# Reading an antibody interface with a DUF1707 domain-containing protein

The starting design is an antibody Fv that sits against a helical face of a DUF1707 domain-containing protein from Actinomycetes, mainly through its heavy chain. Every structure and binding outcome here is a computer model's prediction, not a measurement.

Target: MTDEEKQAAIEAAQRVVDEVSSYQYSAEDDTIAQQLDEGLAKAQVSLSDDERTRILAEIDGMKDEQSSAPQVRSASPVG

Starting design: VH: QVQLVQSGAEVKKPGASVKVSCKASGYSFRGSYMHWVRQAPGQGLEWMGYILPQLNFIKYNEKFKGKATMTSDTSASTAYMELSSLRSDDTAVYYCARENKETRSMDYWGQGTTVTVSS VL: DIVMTQSPSTLSASVGDRVTITCKASQSIYNKLAWYQQKPGKAPKLLISDASSLQSGVPSRFSGSGSGTEFTLTISSLQPDDFATYFCQQNKGAPLTFGQGTKLEIK

The predicted pose of the binder on its target:
């Protein structure tokens, strides 16, 4: 997998994380983990178990709308 | 030089479908997000969604889910948008636009494709 | 959805005037604001990205400022080529949204 492909996967995953992080401050009924997994699947990217766990923990730790969304450090294309 | 060249104007009847093409040149088509934006006659700009061809990652504005289908052909450096079950209020100019990787603004636009839906 | 509100809707001005167009976001978009120019029958043209970064090839009489919820586009000395409609657009988050437009007309 080329560096270009890794960067595209990271950038797509980051868009999913940004959107899911914004849901935490709207009156959404879906779980954050479910929204993350659905978004990543639509973007056709995956996170390692460790990366997913870290991101979910950082989203859960966000205190207000001014908190920065977690930064995706690694991601892979599905396929 | 970056260029986006769209297919020509279309006149359709209600209930028909139309597929607009946007052929890109002068940059890495597969690695850049492509947006679709519509403009109804005498009105402002409305974002419809984007596609990243490399991953087939598609995000629709919720308003256009079920109406618009975005696809791409990386080997032809061409993005497509299909509008289904056309109605008179789908009459608009439809633009494709490339996203700048650094700013995420739409830095290059196609010339627009006029779709007219009339009975 | 983030609502973008432009003012004024129409602006009449003369060549040489300094003009200012305002764009207000319904929530903070940081600096994630672009300005576009559109002439009749033509596609929009990107003028400014990230609130204040001038695009290559855009005359230096155009400038942008602001952050958070309030942004301005300024043309320091209006030229005949500048009569057009101007749109702001946020790209902080989907759905991406545009202001309703400001038509700049010759007086």
């Amino acid at each position: 997998m080329t560096d270009e492909e890794k960067q595209a996967a990271i950038e797509a995953a980051q868009r999913v994380v940004d959107e899911v992080s914004s849901y935490q401050y709207s009156a959404e009924d879906d779980t954050i983990a479910q929204q993350l997994d659905e978004g990543l699947a639509k973007a056709q990217v995956s996170l390692s178990d460790d990366e997913r766990t870290r991101i979910l923990a950082e989203i859960d730790g966000m205190k207000d709308e001014q908190s920065s969304a977690p930064q995706v450090r690694s991601a892979s294309p599905v396929g | 030089q970056v260029q986006l060249v769209q297919s020509g104007a279309e006149v359709k009847k209600p209930g028909a479908s139309v597929k607009v093409s946007c052929k890109a040149s002068g940059y890495s088509f597969r690695g850049s997000y492509m947006h679709w934006v519509r403009q109804a006659p005498g009105q402002g700009l409305e974002w419809m969604g984007y596609i990243l061809p490399q991953l087939n990652f598609i995000k629709y504005n919720e308003k256009f889910k079920g109406k618009a289908t975005m696809t791409s052909d990386t080997s032809a450096s061409t993005a497509y948008m299909e509008l289904s079950s056309l109605r008179s209020d789908d009459t608009a100019v439809y633009y494709c636009a490339r996203e700048n990787k650094e700013t995420r603004s739409m830095d290059y636009w196609g010339q627009g494709t006029t779709v007219t839906v009339s009975s | 959805d983030i609502v973008m509100t432009q003012s004024p809707s129409t602006l009449s001005a003369s060549v040489g005037d300094r003009v200012t167009i305002t764009c207000k976001a319904s929530q903070s978009i940081y600096n994630k604001l672009a300005w576009y120019q559109q002439k009749p029958g033509k596609a929009p043209k990107l003028l400014i990205s990230d609130a204040s970064s001038l695009q290559s090839g855009v005359p230096s009489r155009f400038s942008g400022s602001g952050s958070g919820t309030e942004f301005t586009l300024t043309i320091s000395s209006l030229q005949p080529d500048d009569f057009a409609t101007y749109f702001c657009q946020q790209n902080k988050g989907a759905p991406l949204t545009f202001g309703q437009g400001t038509k700049l007309e010759i007086k």

Binder residues are marked HC (heavy chain) or LC (light chain) and numbered sequentially along each chain; unmarked residues are the target's. At the start, target R15 lies against HC Y33, HC F57 and the like-charged HC R104, and forms a salt bridge with HC E99. HC F57 also covers A12 and A43, HC L55 rests on P77, and HC K59 pairs with E19. In the framework, HC K65 sits near another positive charge, target K42.

Each step modifies the parent, meaning the best design so far.

## CDR-H2 and the surrounding loops

Step 1 combines HC Y50D in CDR-H2 with LC A94K in CDR-L3. The tyrosine only grazes target R15, and the alanine has no steady partner. The variant is predicted to bind more weakly, and the parent stays. The model cannot place it reliably, so contacts offer no explanation.

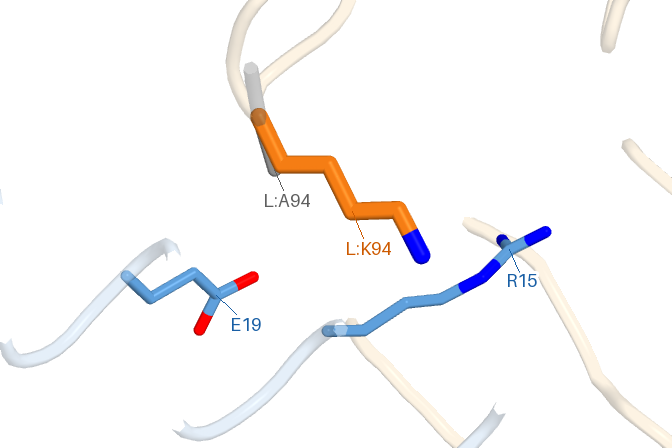
LC A94K laid onto the parent's pose, with the old side chain gray, the new one orange and target R15 and E19 blue. In every panel, a dashed line is a polar contact in that particular model; the text goes by what most predictions agree on, which may be fewer bonds.

Step 2 makes HC Q54Y in CDR-H2 and LC Y30I in CDR-L1. The glutamine brushes target E4, E5 and A8, while the light-chain tyrosine skims E65. Predicted binding is tighter, and both replacements are carried forward. HC Y54 lies against E5, A8 and P77, whereas LC I30 just reaches Q66. Nearby, HC S28 gains a hydrogen bond to E4, HC R30 meets E5 and HC L55 meets V45, though HC F57 leaves R15. The new ring plausibly fills space between the helix and P77, but neither replacement is tested alone.

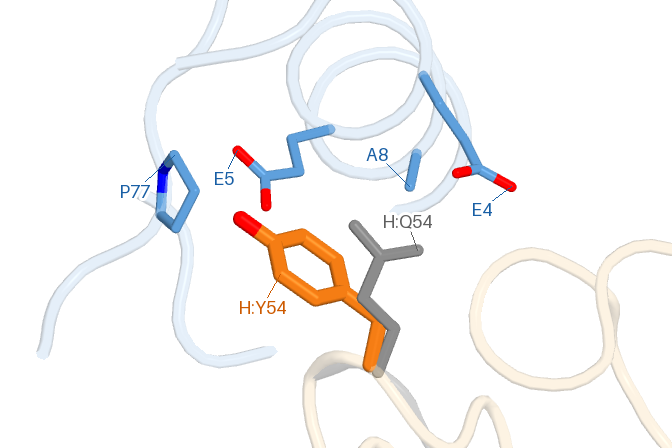
HC Q54Y beside target E4, E5, A8 and P77.

Step 3, HC Y54H, changes the ring resting on E5, A8 and P77. This design is predicted to bind much more weakly and is set aside. No dependable pose emerges, but histidine may be too polar for this patch.

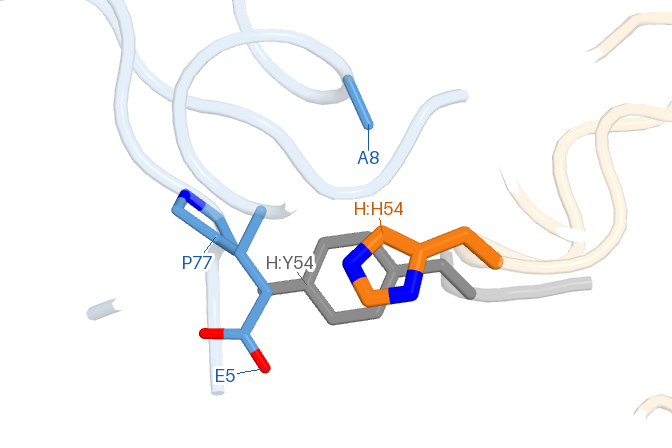
HC Y54H with target E5, A8 and P77.

Step 4 pairs HC S28R in CDR-H1 with HC I58V in CDR-H2. The serine hydrogen-bonds to E4; the isoleucine makes no lasting target contact. The prediction is far weaker binding, so the parent stands. Arginine might seem suited to a glutamate, yet it may be too long to replace serine's bond. With two changes and no reliable pose, the cause stays open.

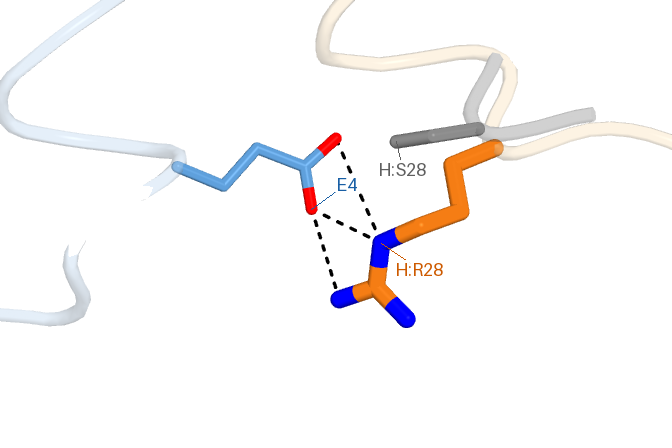
HC S28R near target E4.

In step 5, HC Y50D accompanies LC S28Q in CDR-L1. In this parent the tyrosine leans on R15 and the serine hydrogen-bonds to Q66. Modelled binding is much weaker, and neither replacement is kept. The variant's placement is uncertain, and losing either contact could contribute.

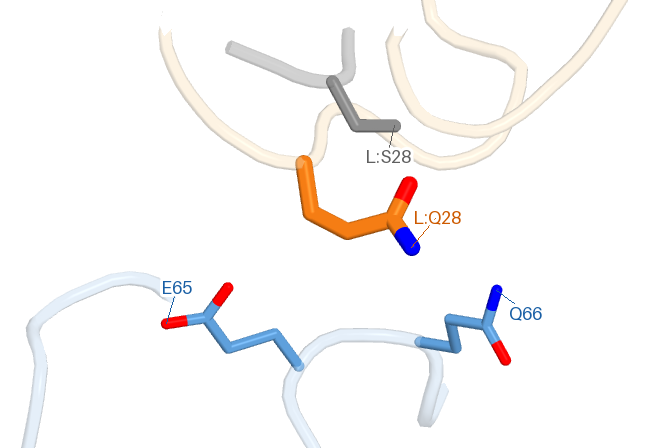
LC S28Q beside target E65 and Q66.

## The heavy-chain loops at the start of the first helix

Step 6 is HC G31T in CDR-H1, where glycine makes only glancing contact with E4. The variant is predicted to bind much more tightly and becomes the parent. Threonine settles against E4, E5 and A8, probably filling a gap that glycine, with no side chain, leaves open. Because this replacement comes alone, the gain can be assigned to it.

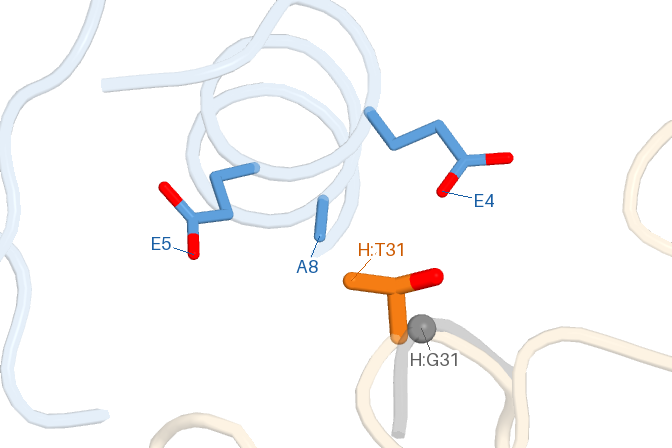
HC G31T with target E4, E5 and A8.

Step 7 introduces HC Y54K and HC N56K. The tyrosine covers E5, A8 and P77, and the asparagine lightly touches K42 and Q44. Far weaker binding is predicted, and the pair is dropped. There is no trustworthy pose, but one lysine may sacrifice nonpolar packing while the other brings positive charge toward K42.

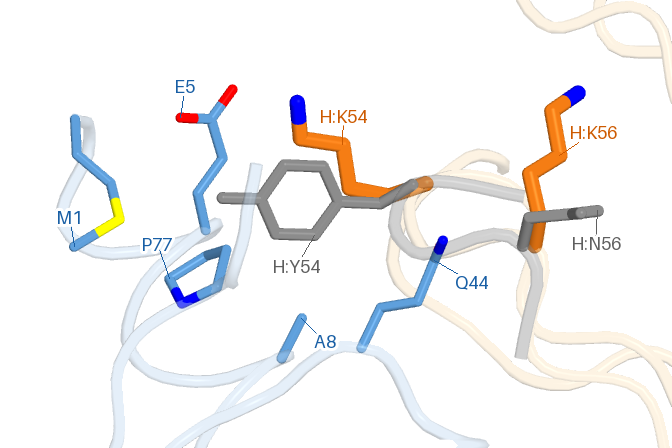
HC Y54K and HC N56K among target M1, E5, A8, Q44 and P77.

Step 8 joins HC Y54H to LC S28G, replacing the tyrosine on E5, A8 and P77 and a serine that now only grazes Q66. The result is predicted to bind much more weakly and is not kept. Histidine retains packing only with E5, while glycine skims E65 and Q66. Step 3 suggests that the histidine could account for the loss.

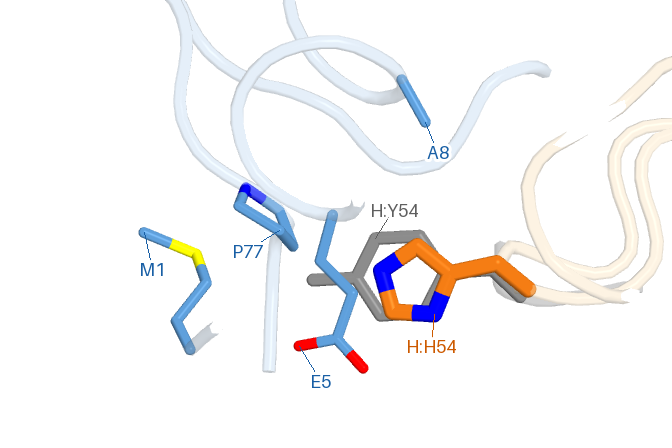
HC Y54H with target M1, E5, A8 and P77.

Step 9 tries HC L55W. The leucine nestles against V45 and P77 and makes a backbone hydrogen bond to Q44. Predicted binding weakens sharply, so leucine stays. The model settles on no clear pose; tryptophan may be too bulky to fit without displacing the backbone.

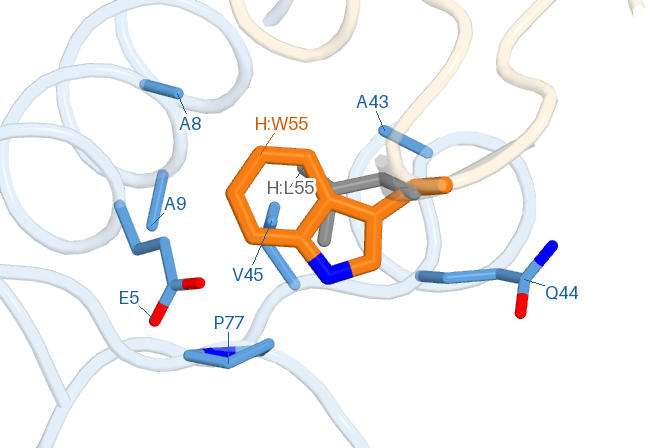
HC L55W amid target residues including A8, Q44, V45 and P77.

Step 10, HC Y54L, puts an aliphatic side chain in place of the ring on E5, A8 and P77. It is predicted to bind about as tightly as the parent, which is retained. Leucine packs only against E5, but E4 gains a hydrogen bond from HC T31 and a salt bridge from HC K101. Histidine also keeps E5, so that contact does not explain their different outcomes. Leucine's nonpolar bulk, or the new bonds nearby, may make the difference.

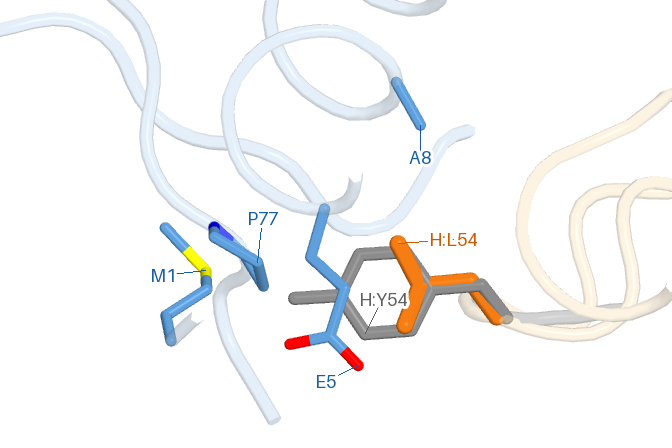
HC Y54L with target M1, E5, A8 and P77.

Step 11 makes HC S28Y and HC T31D. The serine hydrogen-bonds to E4, and the threonine sits on E4, E5 and A8. This variant is expected to bind far more weakly and is discarded. Neither new residue holds a steady target contact. Repulsion between aspartate and the helix's glutamates is a likely factor, though the bulky tyrosine may share responsibility.

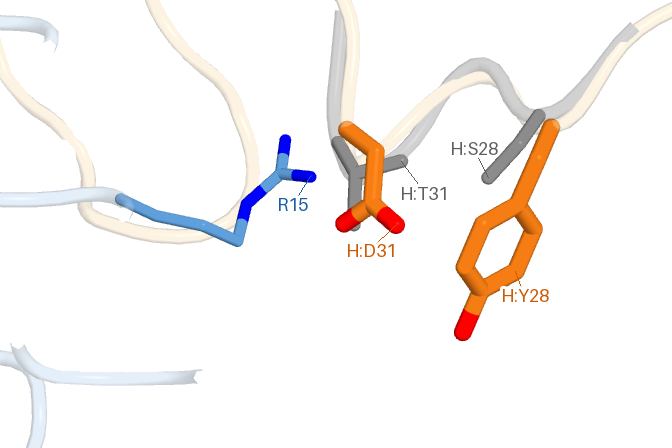
HC T31D and HC S28Y with target R15, the parent laid onto the variant's pose.

## Along the helix from E4 to E19

Step 12 combines HC T31R with HC L52Y in CDR-H2. The threonine contacts E4, E5 and A8, while the leucine scarcely reaches A8 and A12. The design is predicted to bind more tightly, and both replacements enter the parent. HC R31 lies along E4 and A8 and forms salt bridges with E4 and E11. HC Y52 covers A8 and A12 and hydrogen-bonds to E11.

The neighbours adjust too. HC R30 switches its salt bridge from E5 to E4, HC Y54 trades P77 for E4, HC Y50 gains a hydrogen bond to E19, and HC S28 loses its bond to E4. Arginine seems suited to spanning the glutamates, and tyrosine to covering the small alanines, but their contributions cannot be separated.

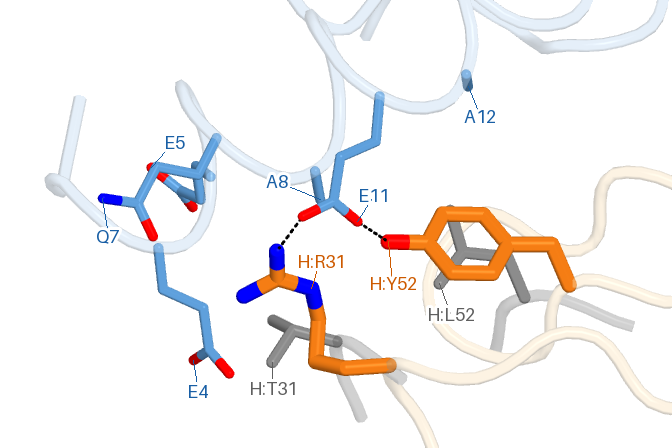
HC T31R and HC L52Y along target E4, E5, Q7, A8, E11 and A12.

Step 13 makes HC R31H and, in CDR-H3, HC K101R. Both original residues pair with E11, and the arginine also engages E4 and A8. Binding is predicted to be much weaker, leaving the parent in place. HC R101 preserves its salt bridge, but HC H31 merely brushes E4. Packing is also lost between HC Y52 and A12, HC Y54 and E4, and HC K59 and E19. The shorter, mostly neutral histidine is the likelier cause, though it is not tested alone.

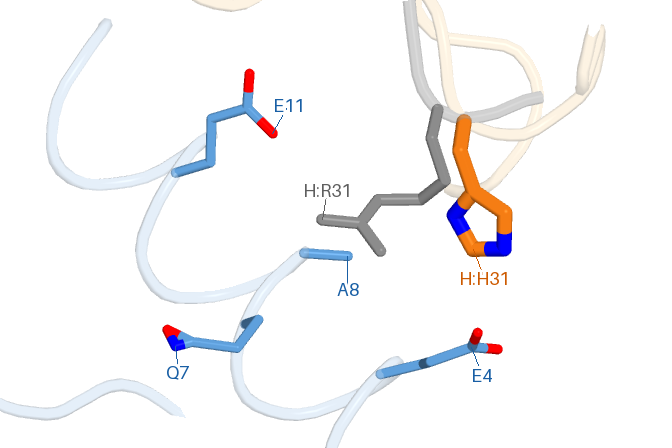
HC R31H with target E4, Q7, A8 and E11.

Step 14 is HC Y50I, replacing a tyrosine that rests on R15 and E19 and hydrogen-bonds to the latter. The variant is predicted to bind far more weakly, so tyrosine remains. No reliable pose is available, but isoleucine offers neither a flat ring nor a hydroxyl, suggesting that hydrophobicity alone is insufficient here.

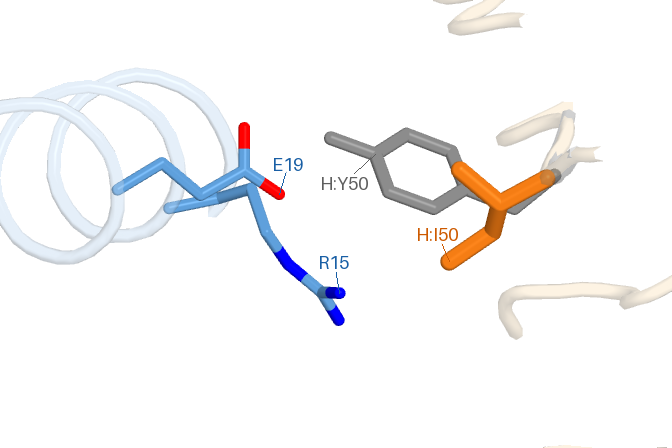
HC Y50I laid onto the parent's pose, beside target R15 and E19.

Step 15 tests HC Y50D alone, at the same contact with R15 and E19. Much weaker binding is predicted, and the parent is unchanged. The pose is again unresolved. Aspartate could in principle pair with R15, but it gives up the ring and may repel E19.

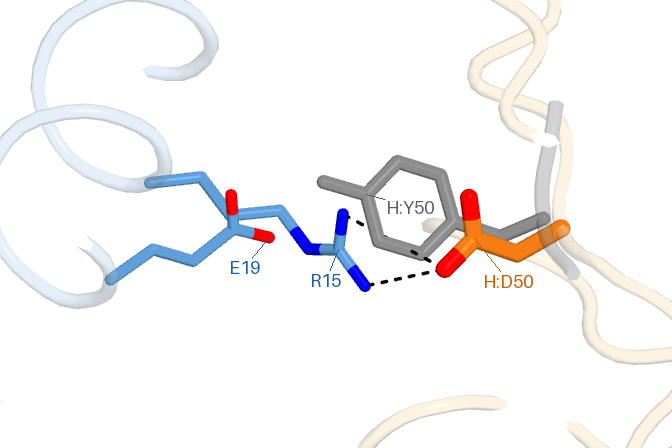
HC Y50D beside target R15 and E19.

## The whole interface

The best design overall comes from step 12. It differs from the start by HC G31R, HC L52Y, HC Q54Y and LC Y30I, and is predicted to bind much more tightly, with a confidently modelled interface.

Final design: VH: QVQLVQSGAEVKKPGASVKVSCKASGYSFRRSYMHWVRQAPGQGLEWMGYIYPYLNFIKYNEKFKGKATMTSDTSASTAYMELSSLRSDDTAVYYCARENKETRSMDYWGQGTTVTVSS VL: DIVMTQSPSTLSASVGDRVTITCKASQSIINKLAWYQQKPGKAPKLLISDASSLQSGVPSRFSGSGSGTEFTLTISSLQPDDFATYFCQQNKGAPLTFGQGTKLEIK

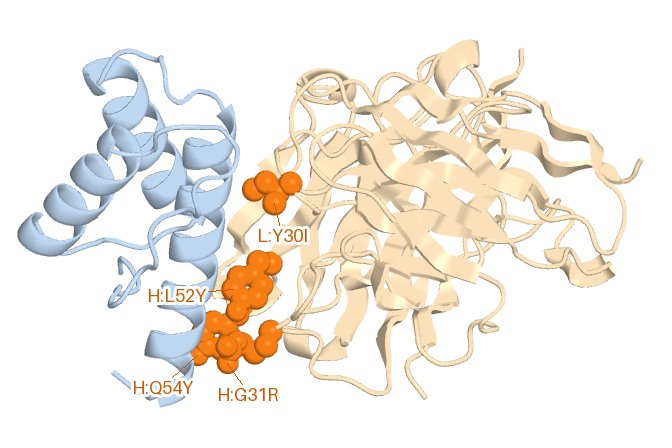
The final complex, with the target pale blue, the binder pale orange and side chains that differ from the start as orange spheres.

The predictions favor a binder that meets the first helix's acidic residues with long, positive side chains: HC R30 and HC R31 at E4, HC R31 and HC K101 at E11, HC R104 at D18, and HC K59 at E19. Target R15 takes the opposite charge, from HC E99, with HC Y33 alongside. Several of these positions are never varied, so their roles rest on modelled contacts alone.

Among the charges, the predictions favor broad packing surfaces: tyrosine at HC 50 for R15 and E19, tyrosine at HC 52 over A8 and A12, and tyrosine or leucine at HC 54. HC F57 spans the two contacted helices, HC L55 holds Q44 through a backbone bond, and CDR-L1 lines the edge at E65 and Q66.

They disfavor histidine at HC 54, tryptophan at HC 55, and isoleucine or aspartate at HC 50. Paired replacements also cast doubt on aspartate or histidine at HC 31, large residues at HC 28, and lysines at HC 54 and HC 56. Even on this acidic target, positive charge appears useful only where it reaches a partner without costing packing.